Substitutions in a minibinder against an HK97 gp10 family phage protein

The target is an HK97 gp10 family phage protein from Hyphomicrobiales, possibly a single domain of it.

Target sequence: MPADDELRRYFRDLPFAVKRKVAQAIKDQADGLASEIKEAAPVKTGRLRDSVQVRRGRNTLELVVTAGGEATTGEVRGGSGVAYDYALGTEFGNAHVAAQPFFFPTYREKKDEIDAAIRAAVGEALS

Starting binder sequence: MSKISQIYELLVKLMKLFDDDIDPKVEKKVKKAAKKIANLPIKKIKKEIKKIILDFIPSKDDQ

Predicted structure:
């Protein structure tokens, strides 16, 4: 096969290969992080633990791990539909509830490992 | 399309997988890099693309 054809095919195929392989690595890391955050969550209600989820981020190869939202929404005040996200109250506390940090300490502990794994996957996909 | 243009477009396409909004300063640097590496053997071109993309992707800054 001529060298020019090899280079052209490499350029054509590389973005698809990178997207596929790196997206899987990012998903594996996001799922692992979500699992560890669930393990760190206070056990008072299963709703907080169950609220930990992996969502698609803004960029093509971005996943976001969140806690709270609909699964952890507490009492809705009146018929206005105002939601209270008590995952934030658990993480940082307030005047009546002591802080029980779980989300950000877990993320900070794992961040370097996650970054290294993703960079390794990118390097391998580009080889 | 020229080899320089092919390398440039590839780098931009790869970068957009990680950040949809590429800074114009980055695009200018990528164009210069494509010109610099276009005459290298294909094996070296692949290595330079890898280096450029790894330097581009978000990582923890040592502060």
């Amino acid at each position: 096969m001529p060298a020019d054809d090899e280079l052209r095919r490499y350029f054509r195929d590389l973005p698809f290969a990178v997207k596929r392989k790196v997206a899987q690595a990012i998903k594996d890391q996001a799922d692992g992080l979500a699992s560890e955050i669930k393990e760190a969550a206070p056990v008072k209600t299963g709703r907080l633990r169950d609220s930990v989820q992996v969502r698609r981020g803004r960029n093509t190869l971005e996943l976001v791990v969140t806690a709270g939202g609909e699964a952890t929404t507490g009492e809705v005040r009146g018929g206005s539909g105002v939601a209270y996200d008590y995952a934030l109250g658990t993480e940082f506390g307030n005047a009546h509830v002591a802080a029980q940090p779980f989300f950000f300490p877990t993320y900070r502990e794992k961040k370097d490992e996650i970054d290294a794994a993703i960079r390794a996957a990118v390097g391998e996909a580009l080889s | 399309m020229s080899k320089i243009s092919q390398i440039y477009e590839l780098l931009v396409k790869l970068m957009k997988l990680f950040d949809d909004d590429i800074d114009p300063k980055v695009e200018k640097k990528v164009k210069k890099a494509a010109k610099k590496i276009a005459n290298l053997p294909i094996k070296k071109i692949k290595k330079e693309i890898k280096k450029i993309i790894l330097d581009f992707i978000p990582s923890k800054d040592d502060q």

All structures here are predicted, and every statement about binding rests on a computed assessment of the interface, not on measurement.

The first variant is F18->H + I49->L. Binder F18 rests against target V22, L61 and V122, while I49 grazes target F11. Computed binding falls sharply, and no reliable complex is predicted. Histidine is probably too polar for that hydrophobic patch, although I49->L may contribute. The starting binder remains the working design.

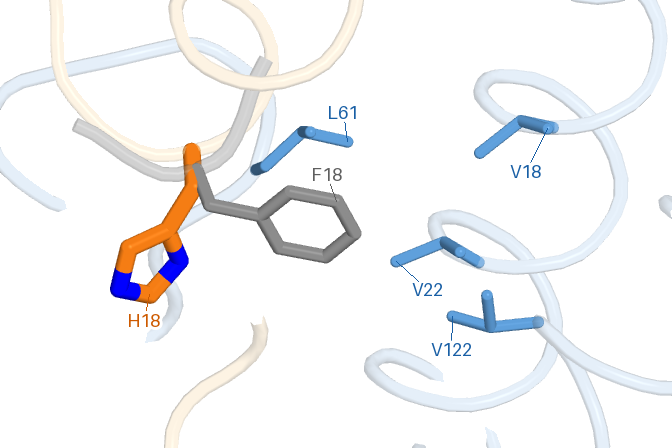
F18->H beside target V18, V22, L61 and V122, with the old side chain in gray, the new one in orange and target residues in blue. Dashes in these pictures mark polar contacts in a single prediction; the discussion ignores those that don't recur across predictions.

In K3->I + K16->T + L17->D + L54->E, the old lysines touch target L7 and, faintly, T60. L17 lies against target V18, K19 and L61, and L54 against target V122. Computed binding goes far down, leaving the placement uncertain. Two carboxylates replace leucines on largely nonpolar surface, where shedding water would likely be costly.

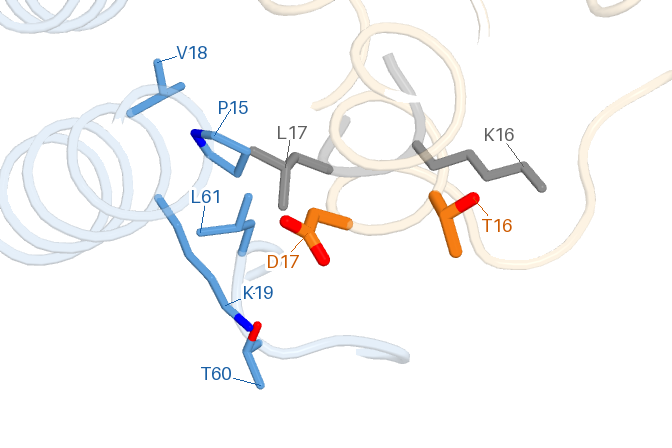
L17->D and K16->T near target P15, V18, K19, T60 and L61.

L14->M + K46->E alters a leucine seated on target L14, P15 and V18 and a lysine lying along target Y10. Computed binding drops steeply, with no dependable model. Methionine is also hydrophobic, so leucine's branched shape may matter, or the charge reversal near target E6 may be unfavorable.

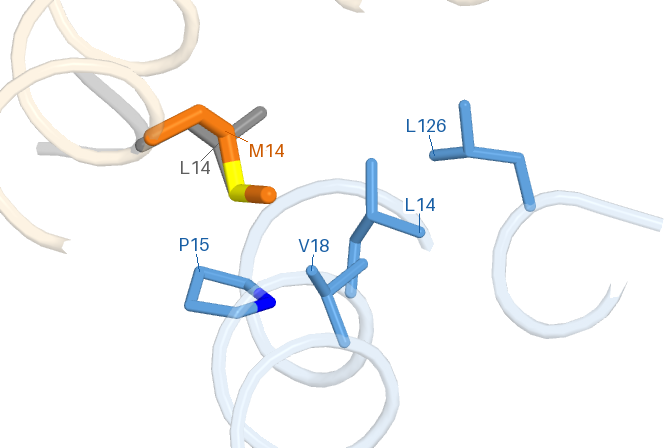
L14->M with target L14, P15, V18 and L126.

Q6->N + K13->P + F18->N + K46->V replaces residues touching target F11, P15, the V22 patch and Y10, respectively. The loss in computed binding is large, and the binder cannot be placed with confidence. Proline could disrupt the binder's first helix, and asparagine cannot supply the bulk of F18.

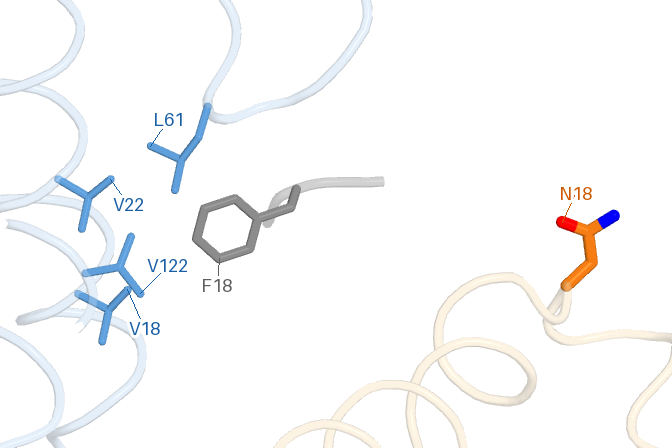
F18->N, overlaid on the earlier pose, with target V18, V22, L61 and V122.

L17->N + I57->A changes the leucine on target V18, K19 and L61 and an isoleucine on target V122. Computed binding goes down heavily, and no convincing complex emerges. Both substitutions remove hydrophobic surface, plausibly loosening the first and third binder helices at once.

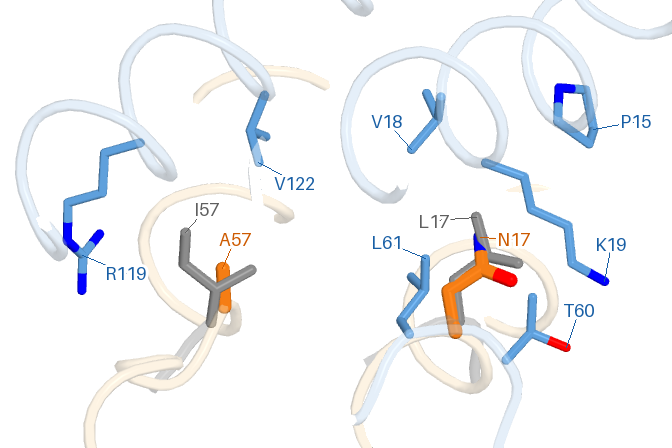
L17->N and I57->A with target V18, K19, L61 and V122 among their neighbors.

In K50->L + I57->F, the original lysine meets target G123 and L126, and the isoleucine meets target V122. Computed binding is much lower. L50 retains only target L126, while F57 leaves target V122 for I118 and R119. The ring may not fit where isoleucine does, so greater hydrophobic bulk need not help.

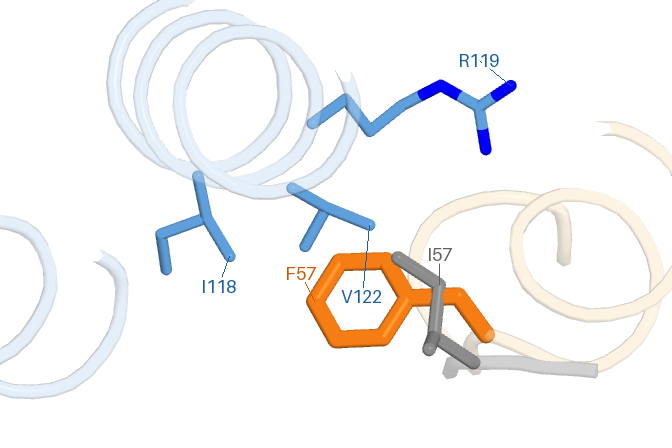
I57->F beside target I118, R119 and V122.

L10->P + K13->R involves a leucine spanning target F11, L14 and P15 and a lysine on target P15. Computed binding goes down. P10 keeps only target F11, and R13 finds no stable partner. Binder Q6 and I7 lose target F11, and K3 trades target L7 for a salt bridge with D4. This shift suggests that proline distorts the helix.

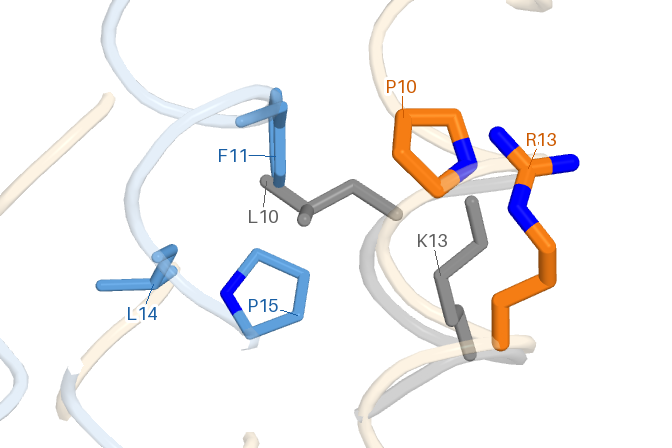
L10->P and K13->R facing target F11, L14 and P15.

L14->Y + K46->H replaces the leucine on target L14, P15 and V18 and the lysine on target Y10. A steep fall in computed binding follows, without a trustworthy arrangement. Tyrosine may crowd the site, but as with methionine, the accompanying change at position 46 prevents a clean attribution.

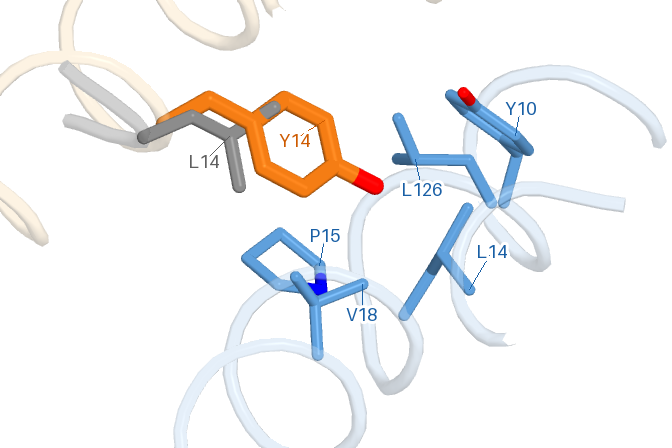
L14->Y among target Y10, L14, P15, V18 and L126.

In K13->E + I42->P, the lysine touches target P15 and the isoleucine target E6 and L7. Computed binding is essentially unchanged, and the working design stays. E13 still meets target P15, and P42 keeps target L7. Binder I49 settles onto target F11, while K3 loses target L7. Both substituted positions seem tolerant, and proline may be acceptable here because it lies near the start of a helix.

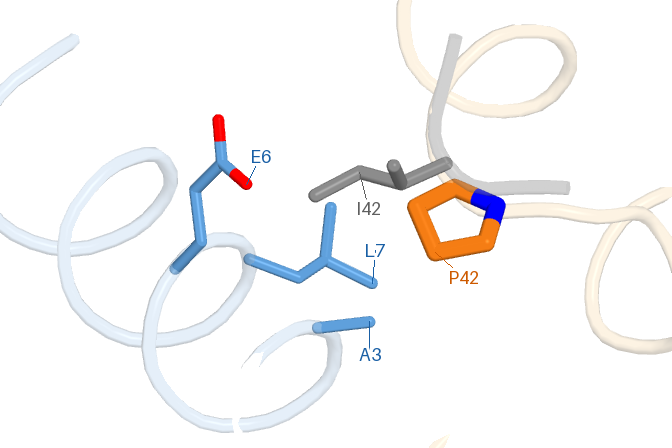
I42->P next to target A3, E6 and L7.

L10->T + K13->F + I53->E + S59->I alters the two residues over target F11 to P15, an isoleucine on target L126, and a serine skimming target D115 and R119. Computed binding declines severely, and the docking becomes unreliable. Polar groups at the hydrophobic positions 10 and 53 are plausible causes.

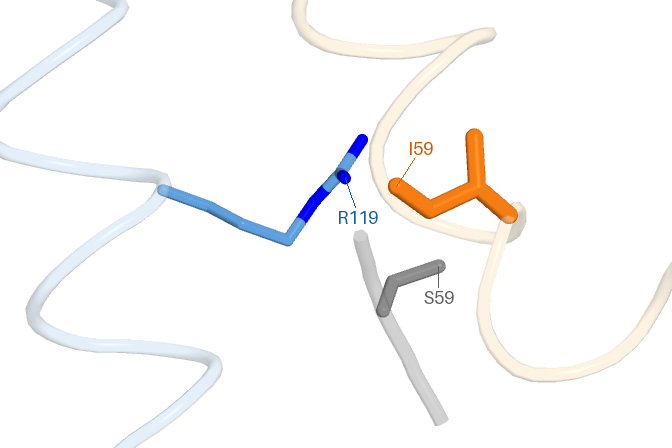
S59->I, overlaid on the earlier pose, near target R119.

L10->F + L14->M + L17->A + F18->Y changes the row of binder side chains covering target F11, L14, P15, V18, V22 and L61. Computed binding goes down by a wide margin, with no credible complex. The row stays mostly nonpolar, which suggests that size and shape also matter.

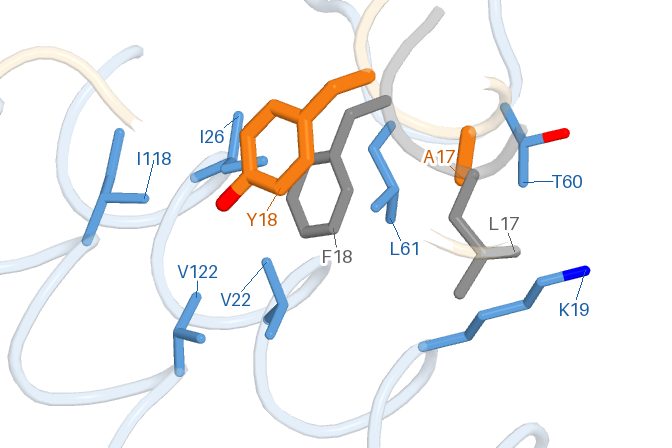
L17->A and F18->Y with nearby target residues including K19, V22, L61 and V122.

In D20->N + K60->G, the loop aspartate makes a backbone hydrogen bond to target N59, and the lysine brushes target K111 and D115. Computed binding goes up, and this variant becomes the working design. N20 keeps that bond, rests against target N59 and adds a hydrogen bond to the backbone of target R58. The G60 backbone bonds to target K111 and D115. Asparagine can donate a hydrogen bond where aspartate cannot, and glycine may allow a closer approach, so either could be responsible.

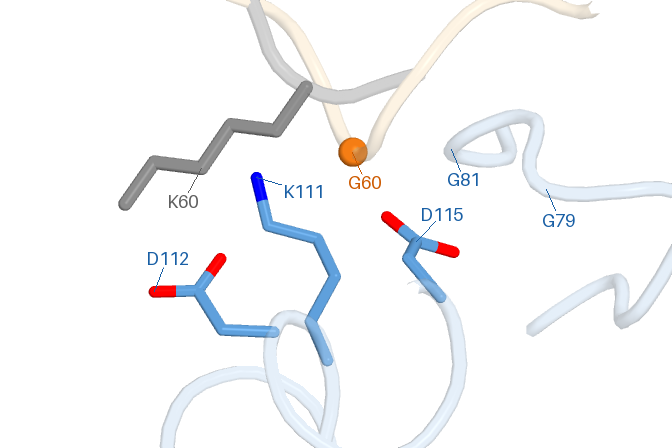
K60->G with target G79, G81, K111, D112 and D115.

K3->E + K46->Y + L54->K + D61->S replaces residues contacting target L7, Y10 and V122, along with an aspartate salt-bridged to target K111. Computed binding sinks far below that of the working design, and no pose is dependable. Charge at position 54 is again a suspect, as is the removal of the salt bridge.

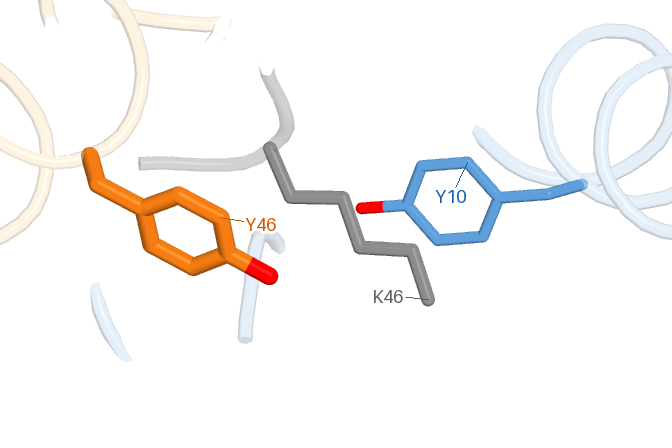
K46->Y, overlaid on the earlier pose, beside target Y10.

I4->V + D61->E changes an isoleucine with no consistent target contact and the aspartate paired with target K111. Computed binding holds level, and neither substitution is kept. V4 also lacks a partner, and E61 only grazes target K111. That salt bridge therefore appears dispensable, making it a weaker explanation for the preceding result.

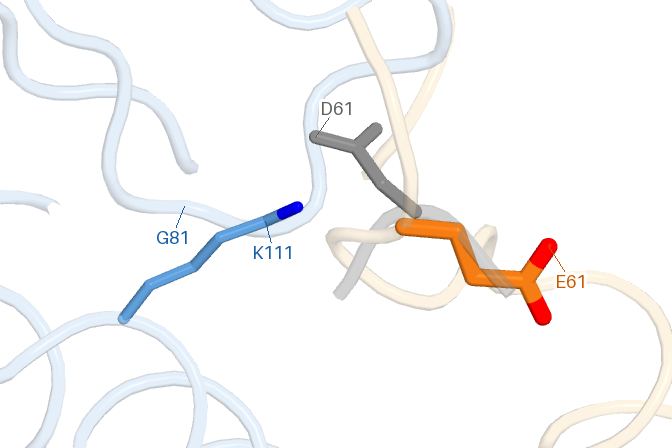
D61->E near target G81 and K111.

L10->V + V26->T + P58->K + D61->E combines four positions. L10 covers target F11, L14 and P15, V26 has no regular contact, P58 lightly touches target G78 to S80 and R119, and D61 pairs with target K111. Computed binding rises, and all four substitutions enter the working design. V10 preserves the leucine's contacts, while T26 and K58 make no lasting ones. E61 now forms a salt bridge with target R119 and a backbone hydrogen bond to K111, and lies against target G79 and the like-charged D115. Binder L54 and G60 each lose a backbone hydrogen bond. Since D61->E brought no gain earlier, removing P58 may be what lets the glutamate reach the arginine, although no variant isolates this.

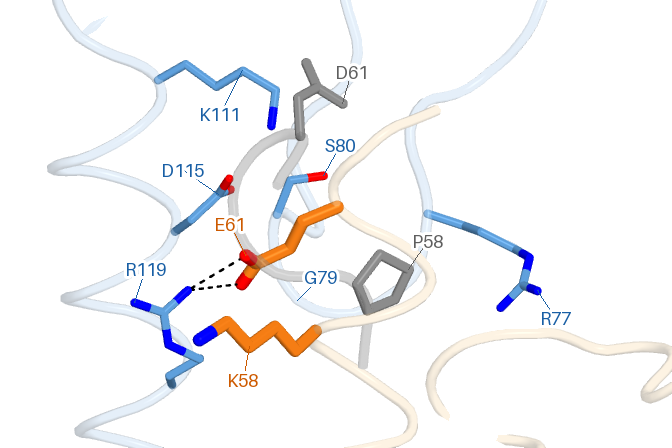
D61->E and P58->K, with the old binder overlaid on the new pose, near target R77, G79, S80, K111, D115 and R119.

In K16->M + L17->M + D19->E + K50->H, K16 skims target T60, and L17 contacts target V18, K19, T60 and L61, bonding to L61 backbone to backbone. D19 forms a salt bridge with target R77, and K50 a hydrogen bond with target S127. Computed binding goes down markedly. M16 loses contact, M17 shifts toward target P15 without the backbone bond, E19 loses target R77, and H50 loses target S127. Binder N20 also gives up its bond to target R58. A new salt bridge from binder K46 to target E6 apparently cannot offset these losses.

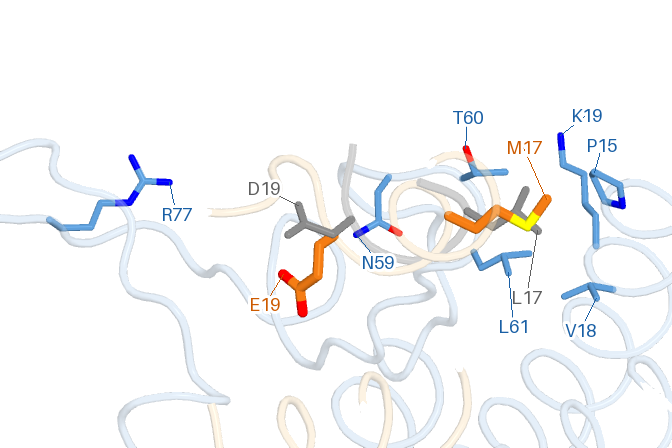
L17->M and D19->E with target residues including P15, N59, L61 and R77.

I7->W + K13->L + I49->W + L54->T replaces two isoleucines on target F11, the lysine on target P15, and the leucine against target R119, V122 and G123. Computed binding is greatly reduced, and the complex is no longer predicted reliably. Two tryptophans probably overcrowd target F11, while threonine offers target V122 less nonpolar surface.

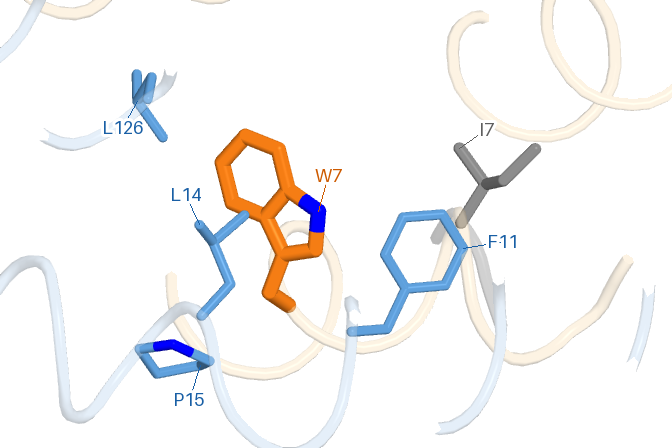
I7->W, overlaid on the earlier pose, with target F11, L14, P15 and L126.

The best design carries L10->V + D20->N + V26->T + P58->K + K60->G + D61->E. Its computed binding is far above that of the starting binder, and its interface is predicted with confidence.

Final binder sequence: MSKISQIYEVLVKLMKLFDNDIDPKTEKKVKKAAKKIANLPIKKIKKEIKKIILDFIKSGEDQ

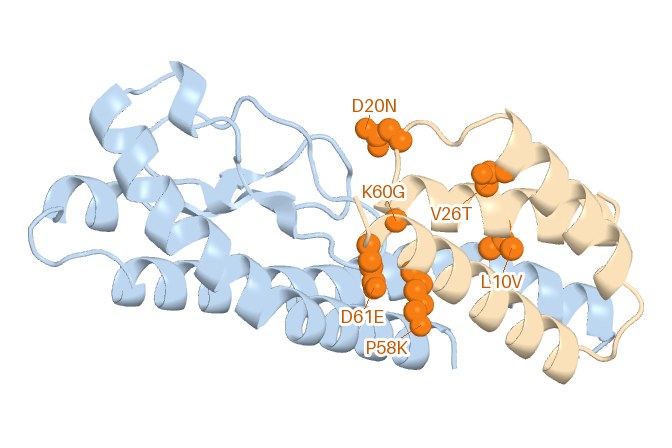
The final complex, with the target in pale blue, the binder in pale orange and side chains that differ from the start as orange spheres.

The predictions favor closely fitted hydrophobic side chains on two binder helices, though all the evidence comes from grouped substitutions. On the first helix, I7, leucine or valine at 10, L14, L17 and F18 cover the target from F11 to V22, together with L61. On the third, I49 meets target F11, while I53, L54 and I57 cover target V122 and L126. Lysines at 46 and 50 lie against target Y10 and L126, and every variant replacing either is predicted to bind much less well.

At the edges, the predictions favor polar partners: binder D19 for target R77, N20 for target R58 and N59, D21 for target R58, and E61 for target R119, with glycine at 60 and no proline at 58. Binder positions 4, 13 and 42 accept some change. The models disfavor charged or polar replacements in the hydrophobic core, added aromatic bulk there, truncation to alanine, and proline within the first helix.